Variants of a minibinder against the ModE Mop domain

The starting design is a 92-residue minibinder that lays three strands alongside those of its target, the Mop domain of the transcriptional regulator ModE from Yersinia pestis. All structures and binding effects here come from computation, not experiment.

Target sequence: AGAADNALPGTVASIEPGNDHSEVIVTLTGGANLCSTQNNSELHALNLRVGSAVIAQFNADRVIIAT

Starting binder: GLPANLVRIVPWEGEAPDSEESLAKLRGFFRNSGLLEFLQDPEQAKNIEIRLRQISEDRILMEITYRGPERNLEFEAARDRFAELAEARYNQ

Modelled complex:
Amino acid sequence: AGAADNALPGTVASIEPGNDHSEVIVTLTGGANLCSTQNNSELHALNLRVGSAVIAQFNADRVIIAT
Amino acid sequence: GLPANLVRIVPWEGEAPDSEESLAKLRGFFRNSGLLEFLQDPEQAKNIEIRLRQISEDRILMEITYRGPERNLEFEAARDRFAELAEARYNQ
């Protein structure tokens, strides 16, 4: 299934702008931090700000674990 | 243009979903490795970063790190176990 595989609620803690991509940090419910790179065209359309309530969604089948 | 984001960060205006159900596909790996215990303990969770870096149009690299003031061997063992369990899934 699509975005419902993993849906992690949280609050935007920071948005670090870059040229093509921005680094978005979300403080998840529970306190852990999720950091994700986001392309700017999609990100700008969402109008996120520090403090925005969000859900981070992704499919497990796309994930490779780094060690 | 740039590849579409595989990690979607969407605005939320309703009630948050149940956090235990939000990791359903990876939940078994988190639990069996011991990482779930760290993520559910607020004092430990605050030191944990889950980094999701999109490396292609269809793959996300996930790196789970501990950012506490001292090395945490129990976390490192749990992270290594998590990676082993997740990797075994792809090889079967």

The binder's first strand pairs with target Ile55 and Gln57, its second with target Asn33 to Thr37, and its third with target Arg62 to Ala66. Its first helix rests near target Ala7, and its fourth covers target Ile65. Each design mutates the parent, meaning the best binder so far.

The first design changes Arg8 to Asp in the first strand, where the backbone pairs with target Gln57. This does essentially nothing to predicted binding. The pairing survives although the aspartate sits near the like-charged target Glu42, suggesting that the backbone matters most here.

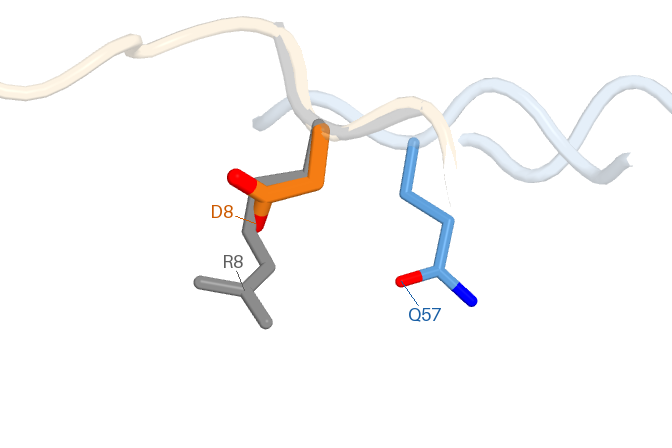
Binder Arg8 to Asp beside target Gln57, with the old side chain gray, the new one orange and the target blue. Only one of the repeated predictions is pictured each time, with dashes for its possible hydrogen bonds; the discussion ignores those that don't recur across predictions.

Trp12 to Ile comes with Leu61 to Tyr. The loop tryptophan has a backbone bond to target Ala53 and lies against Val54 and Ile55, while the third-strand leucine touches target Ile64 and Ala66. Following these mutations, the modelled complex is about equally stable. Ile12 keeps the loop's contacts and Tyr61 retains target Ile64, so neither original side chain seems essential.

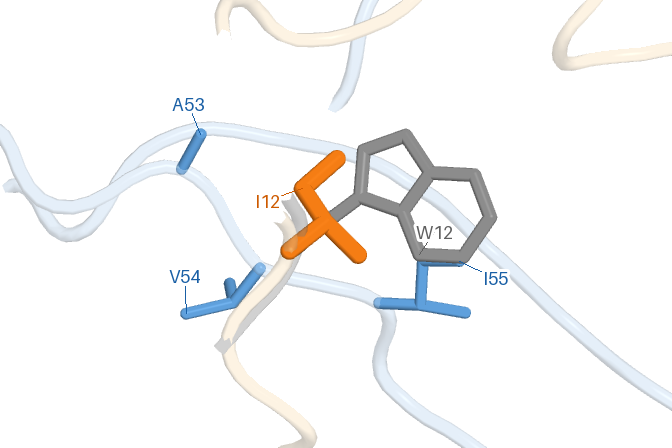
Binder Trp12 to Ile with target Ala53, Val54 and Ile55.

Pro3 to Asn alters a loop residue whose backbone bonds to target Asn39. Predicted engagement with the target remains steady. That bond disappears, as does the packing of neighboring binder Leu2, which suggests that this tip contributes little.

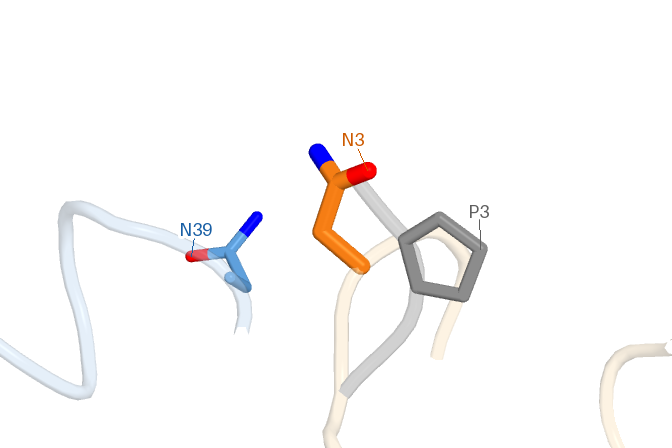
Binder Pro3 to Asn beside target Asn39.

Ile50 to Asn and Met62 to Leu alter the second and third strands. Ile50 pairs with target Asn33 and Cys35, and Met62 nestles among target Phe58, Val63 and Ile65. Against the parent, this design ranks far lower for predicted binding. Asn50 loses the pairing with target Cys35, while Leu62 keeps its backbone bonds but packs only against target Ile65. A polar residue beside target Leu34 and the loss of methionine's reach could both be costly, but their effects cannot be separated.

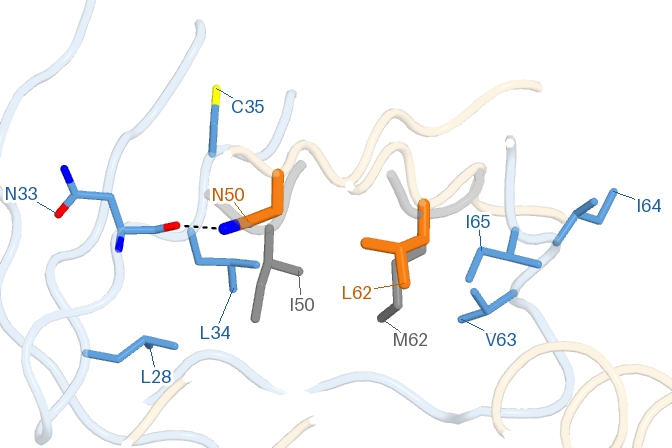
Binder Ile50 to Asn and Met62 to Leu among target Leu28, Asn33 to Cys35, and Val63 to Ile65.

Trp12 to Arg, over target Val54 and Ile55, is paired with Lys25 to Arg, on the first helix against target Asp5. The design is predicted to bind about as well as the parent. Arg12 preserves the packing, probably through the hydrocarbon part of its side chain, and Arg25 reaches the backbone of target Ala4 without evident benefit.

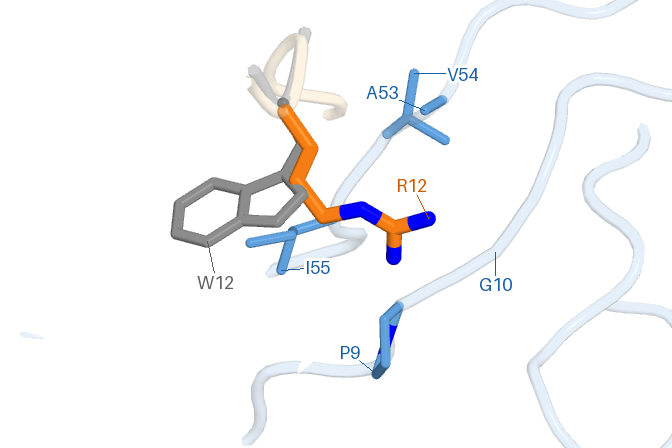
Binder Trp12 to Arg with target Pro9, Gly10 and Ala53 to Ile55.

Consider Leu6 to Val with Lys25 to Glu. The loop leucine only grazes target Gln57 and Phe58, and the lysine leans on target Asp5. Computed binding hardly changes. Val6 meets target Arg62, and Glu25 puts a negative charge near target Asp5. Position 25 accepts either charge, perhaps because water screens it.

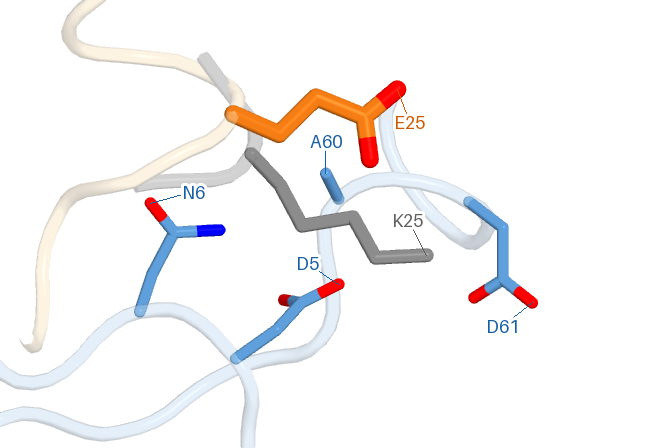
Binder Lys25 to Glu with target Asp5, Asn6, Ala60 and Asp61.

Lys25 to Arg and Leu61 to Tyr now come together, replacing side chains that touch target Asp5 and target Ile64 and Ala66, respectively. The effect on predicted binding is negligible. Arg25 again bonds to the backbone of target Ala4, and Tyr61 keeps both of leucine's partners, so its extra bulk appears to buy nothing.

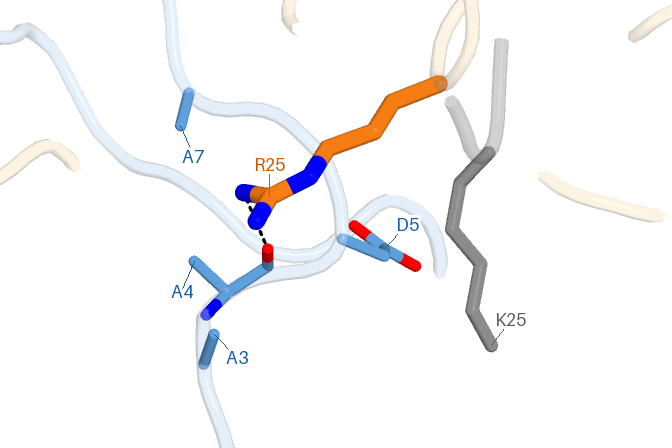
Binder Lys25 to Arg near target Ala3, Ala4, Asp5 and Ala7, with the old binder overlaid on the new pose.

Arg51 to Trp replaces a second-strand residue that forms a salt bridge with target Glu23 and touches Cys35. Afterward, the modelled complex is about as stable as before. Tryptophan keeps only the cysteine contact, which implies that the salt bridge is dispensable.

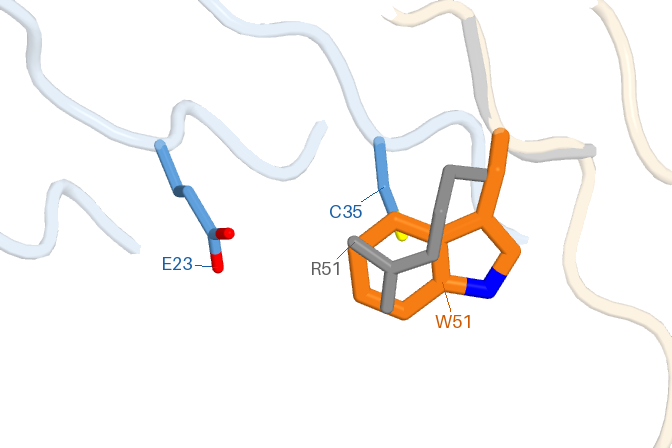
Binder Arg51 to Trp with target Glu23 and Cys35.

Glu87 to Arg reverses a charge on the fourth helix, where glutamate has no lasting contact with the target. Predicted engagement strengthens, and this design becomes the parent. Arg87 hydrogen-bonds to the backbone of target Ile65. The likely advantage is that arginine is long and can donate a bond to a carbonyl oxygen, which a charged glutamate cannot.

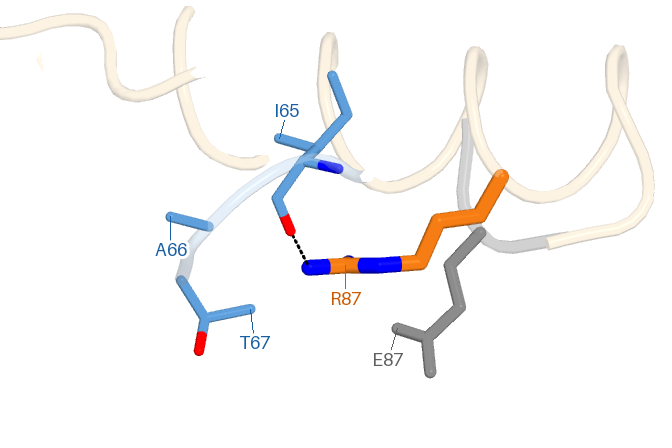
Binder Glu87 to Arg beside target Ile65, Ala66 and Thr67.

Ser19 to Ile is combined with Leu61 to Glu. The first-helix serine brushes target Thr29, and the leucine lies against target Ile64 and Ala66. The design ranks above the parent for predicted binding, and both mutations carry forward. Ile19 sits lightly by target Leu8, Leu28 and Thr29, while Glu61 retains only target Ala66. Isoleucine may suit those nonpolar leucines, but the contacts offer no clear explanation, and neither mutation can take the credit alone.

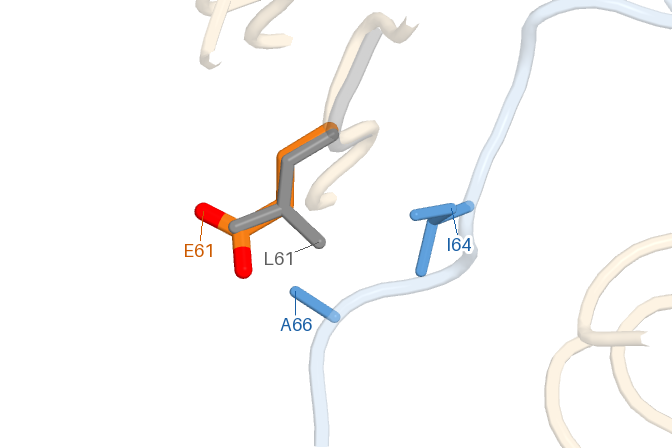
Binder Leu61 to Glu with target Ile64 and Ala66.

Ala86 to Val enlarges a fourth-helix residue resting on target Ile65. This design is predicted to bind slightly better than the parent and replaces it. Valine touches the same isoleucine, and its two extra carbons probably make the nonpolar fit a little closer.

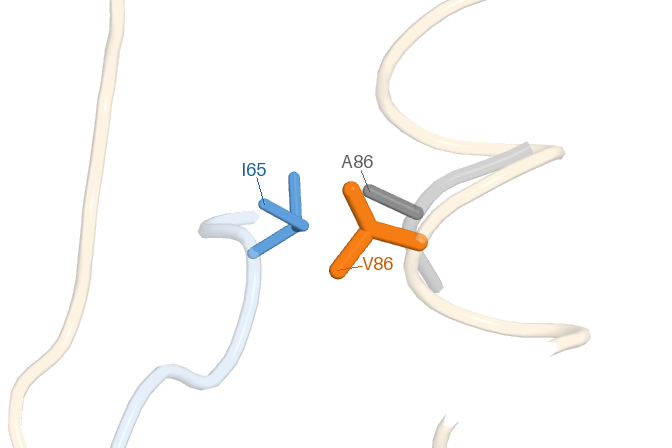
Binder Ala86 to Val against target Ile65.

Next is Gln92 to Val, at the binder's C terminus. In the current parent, the glutamine bonds to the backbone of target Val63 and Ile65 and lies against Ile64. The mutation hurts predicted binding. Valine keeps the packing but has no polar group to make those bonds, which probably explains the drop.

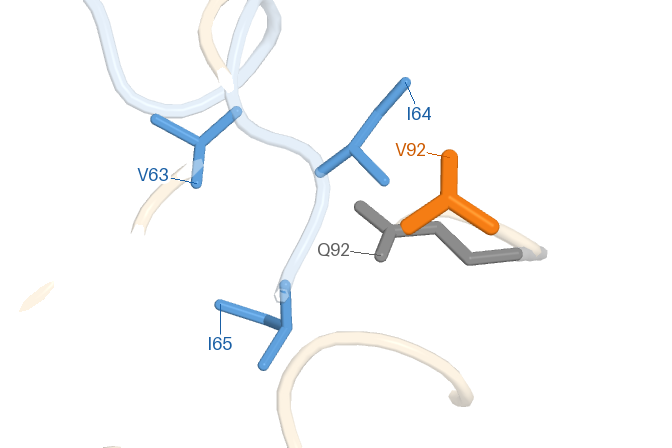
Binder Gln92 to Val with target Val63, Ile64 and Ile65.

Ala16 to Val accompanies Ile60 to Leu. The loop alanine touches target Pro9, and the third-strand isoleucine rests on target Arg62 while pairing with Arg62 and Ile64. Together they do little to computed binding. Val16 adds target Thr29, and Leu60 shifts its packing to target Phe58 and Val63. The strand pairing persists and may matter more than which neighbors the side chain meets.

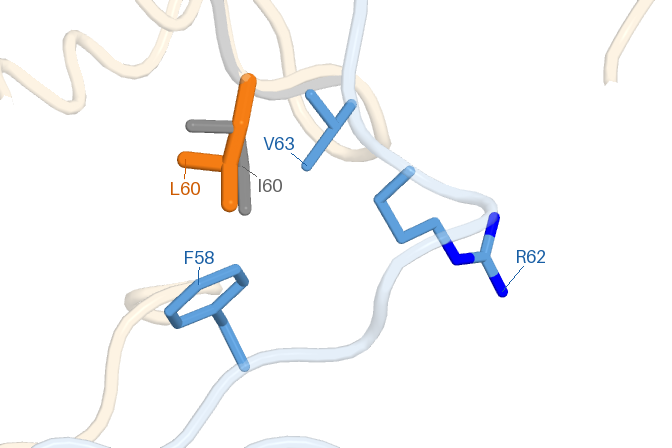
Binder Ile60 to Leu with target Phe58, Arg62 and Val63.

Ala45 to Gly comes with Gln92 to Arg. The third-helix alanine touches target Gly31, and the glutamine holds the backbone of target Val63 and Ile65. Following these mutations, the modelled complex is less stable. Gly45 makes a backbone bond with target Ala32, while Arg92 trades glutamine's contacts for a bond to the backbone of target Asp61. That trade is a plausible cause, though glycine may also loosen its helix.

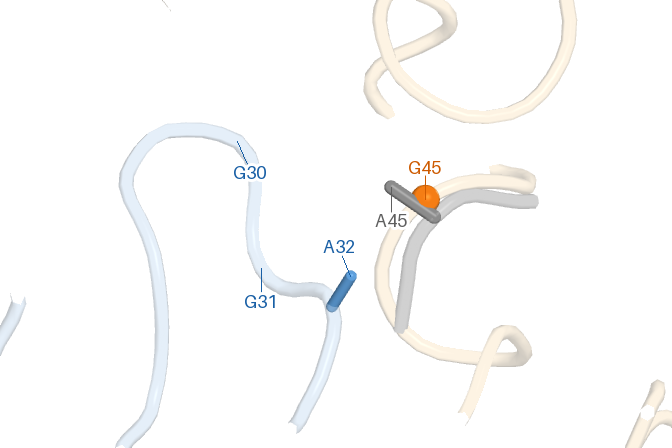
Binder Ala45 to Gly beside target Gly30, Gly31 and Ala32.

Asn5 to Lys changes a loop residue that hydrogen-bonds with target Gln38, Asn39 and Glu42. Engagement is expected to stay level. Lysine keeps a bond to target Gln38 and forms a salt bridge with Glu42, which may offset the bonds it gives up.

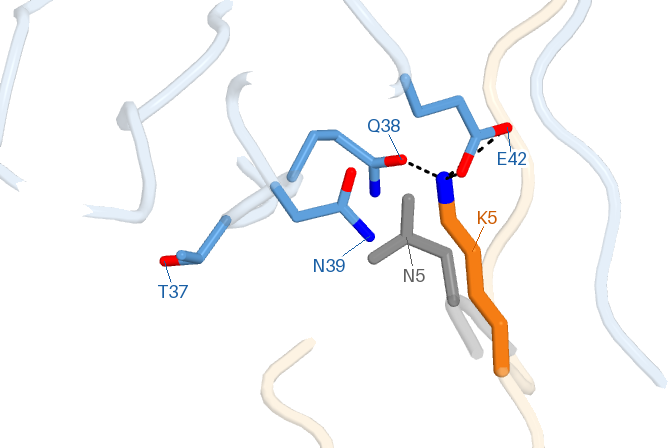
Binder Asn5 to Lys with target Thr37, Gln38, Asn39 and Glu42.

Leu2 to Ser shrinks a loop side chain lying across target Asp20, His21 and Asn39. The design ranks alongside the parent for predicted binding. Serine reaches only target Asn39, so covering this polar patch with leucine seems to be worth little.

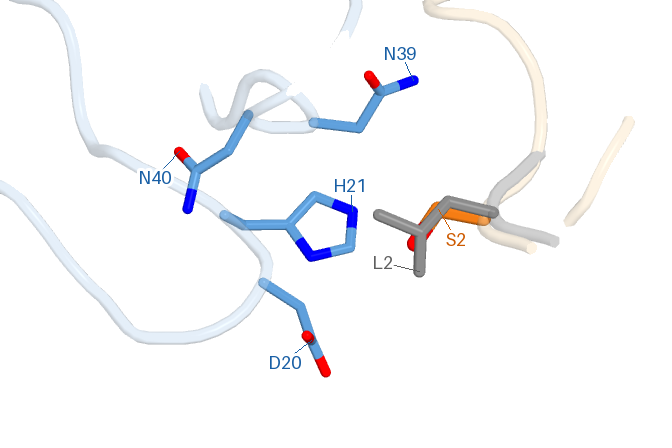
Binder Leu2 to Ser with target Asp20, His21, Asn39 and Asn40.

Gln92 to Ile replaces the terminal amide that bonds to the backbone of target Val63 and Ile65. Next to the parent, this design is predicted to bind worse. Like valine, isoleucine keeps only the contact with target Ile64, so a larger nonpolar group apparently cannot stand in for the hydrogen bonds.

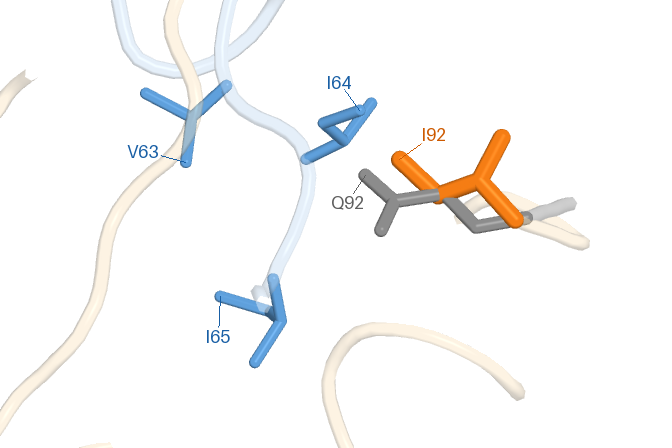
Binder Gln92 to Ile with target Val63, Ile64 and Ile65.

Take Ser22 to Ile with Ile48 to Ser. The first-helix serine bonds to target Ala7 through both backbone and hydroxyl, and the second-strand isoleucine pairs with target Asn33. The combination weakens predicted binding. Ile22 lies against target Leu8 and Pro9 but loses the bonds to Ala7, while Ser48 keeps its pairing. The lost bonds may be responsible, although serine at 48 also favors a strand less than isoleucine does.

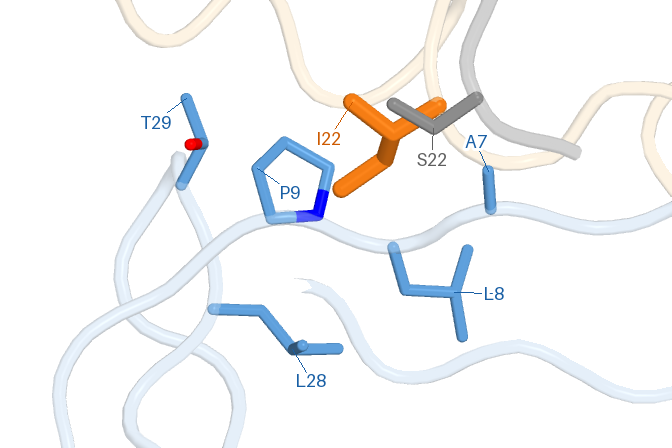
Binder Ser22 to Ile with target Ala7, Leu8, Pro9, Leu28 and Thr29.

Ala4 to Tyr enlarges a loop residue that skims target Asn39 and Glu42. It makes essentially no difference to predicted binding. Tyrosine settles against target Asn39 and its backbone bonds to Glu42, but binder Leu2 loses its packing, so the loop may simply exchange one minor contact for another.

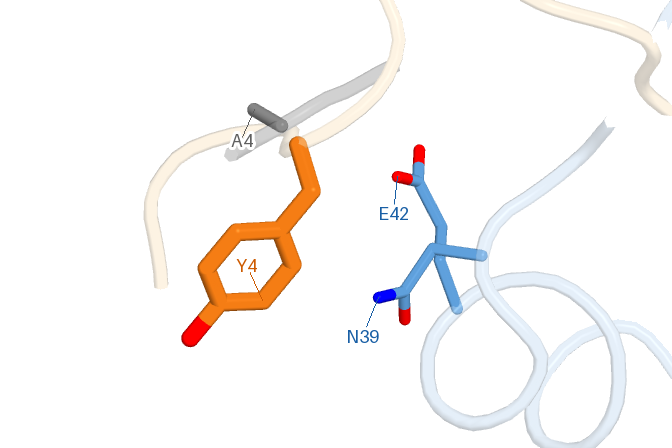
Binder Ala4 to Tyr with target Asn39 and Glu42.

The best design carries Ser19 to Ile, Leu61 to Glu, Ala86 to Val and Glu87 to Arg. It ranks far above the start for predicted binding, and its interface is modelled with confidence.

Final binder: GLPANLVRIVPWEGEAPDIEESLAKLRGFFRNSGLLEFLQDPEQAKNIEIRLRQISEDRIEMEITYRGPERNLEFEAARDRFAELVRARYNQ

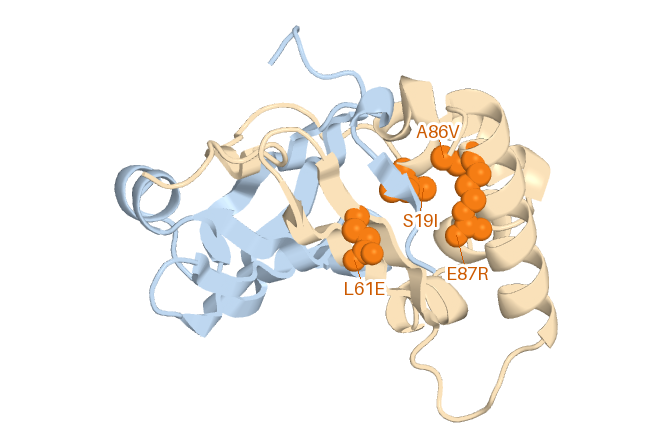
The final complex, with the target pale blue, the binder pale orange and side chains that differ from the start as orange spheres.

The predictions favor a binder that preserves its strand pairing and grips target Val63 to Ala66 with both packing and hydrogen bonds. On the binder, that means a long donor such as arginine at 87, glutamine at 92 and, by a slight margin, valine over alanine at 86. Ile19 and Glu61 are favored as a pair. Nonpolar Ile50 and far-reaching Met62 are best kept, as are the hydroxyl-bearing Ser22 and strand-forming Ile48, though each is judged only through a double mutation.

The changes to avoid are Asn50 with Leu62 above all, then Ile22 with Ser48, Gly45 with Arg92, and valine or isoleucine at 92. Binder positions 2 to 6, 8, 12, 16, 25, 51 and 60 accept the substitutions tried, with little predicted gain or loss.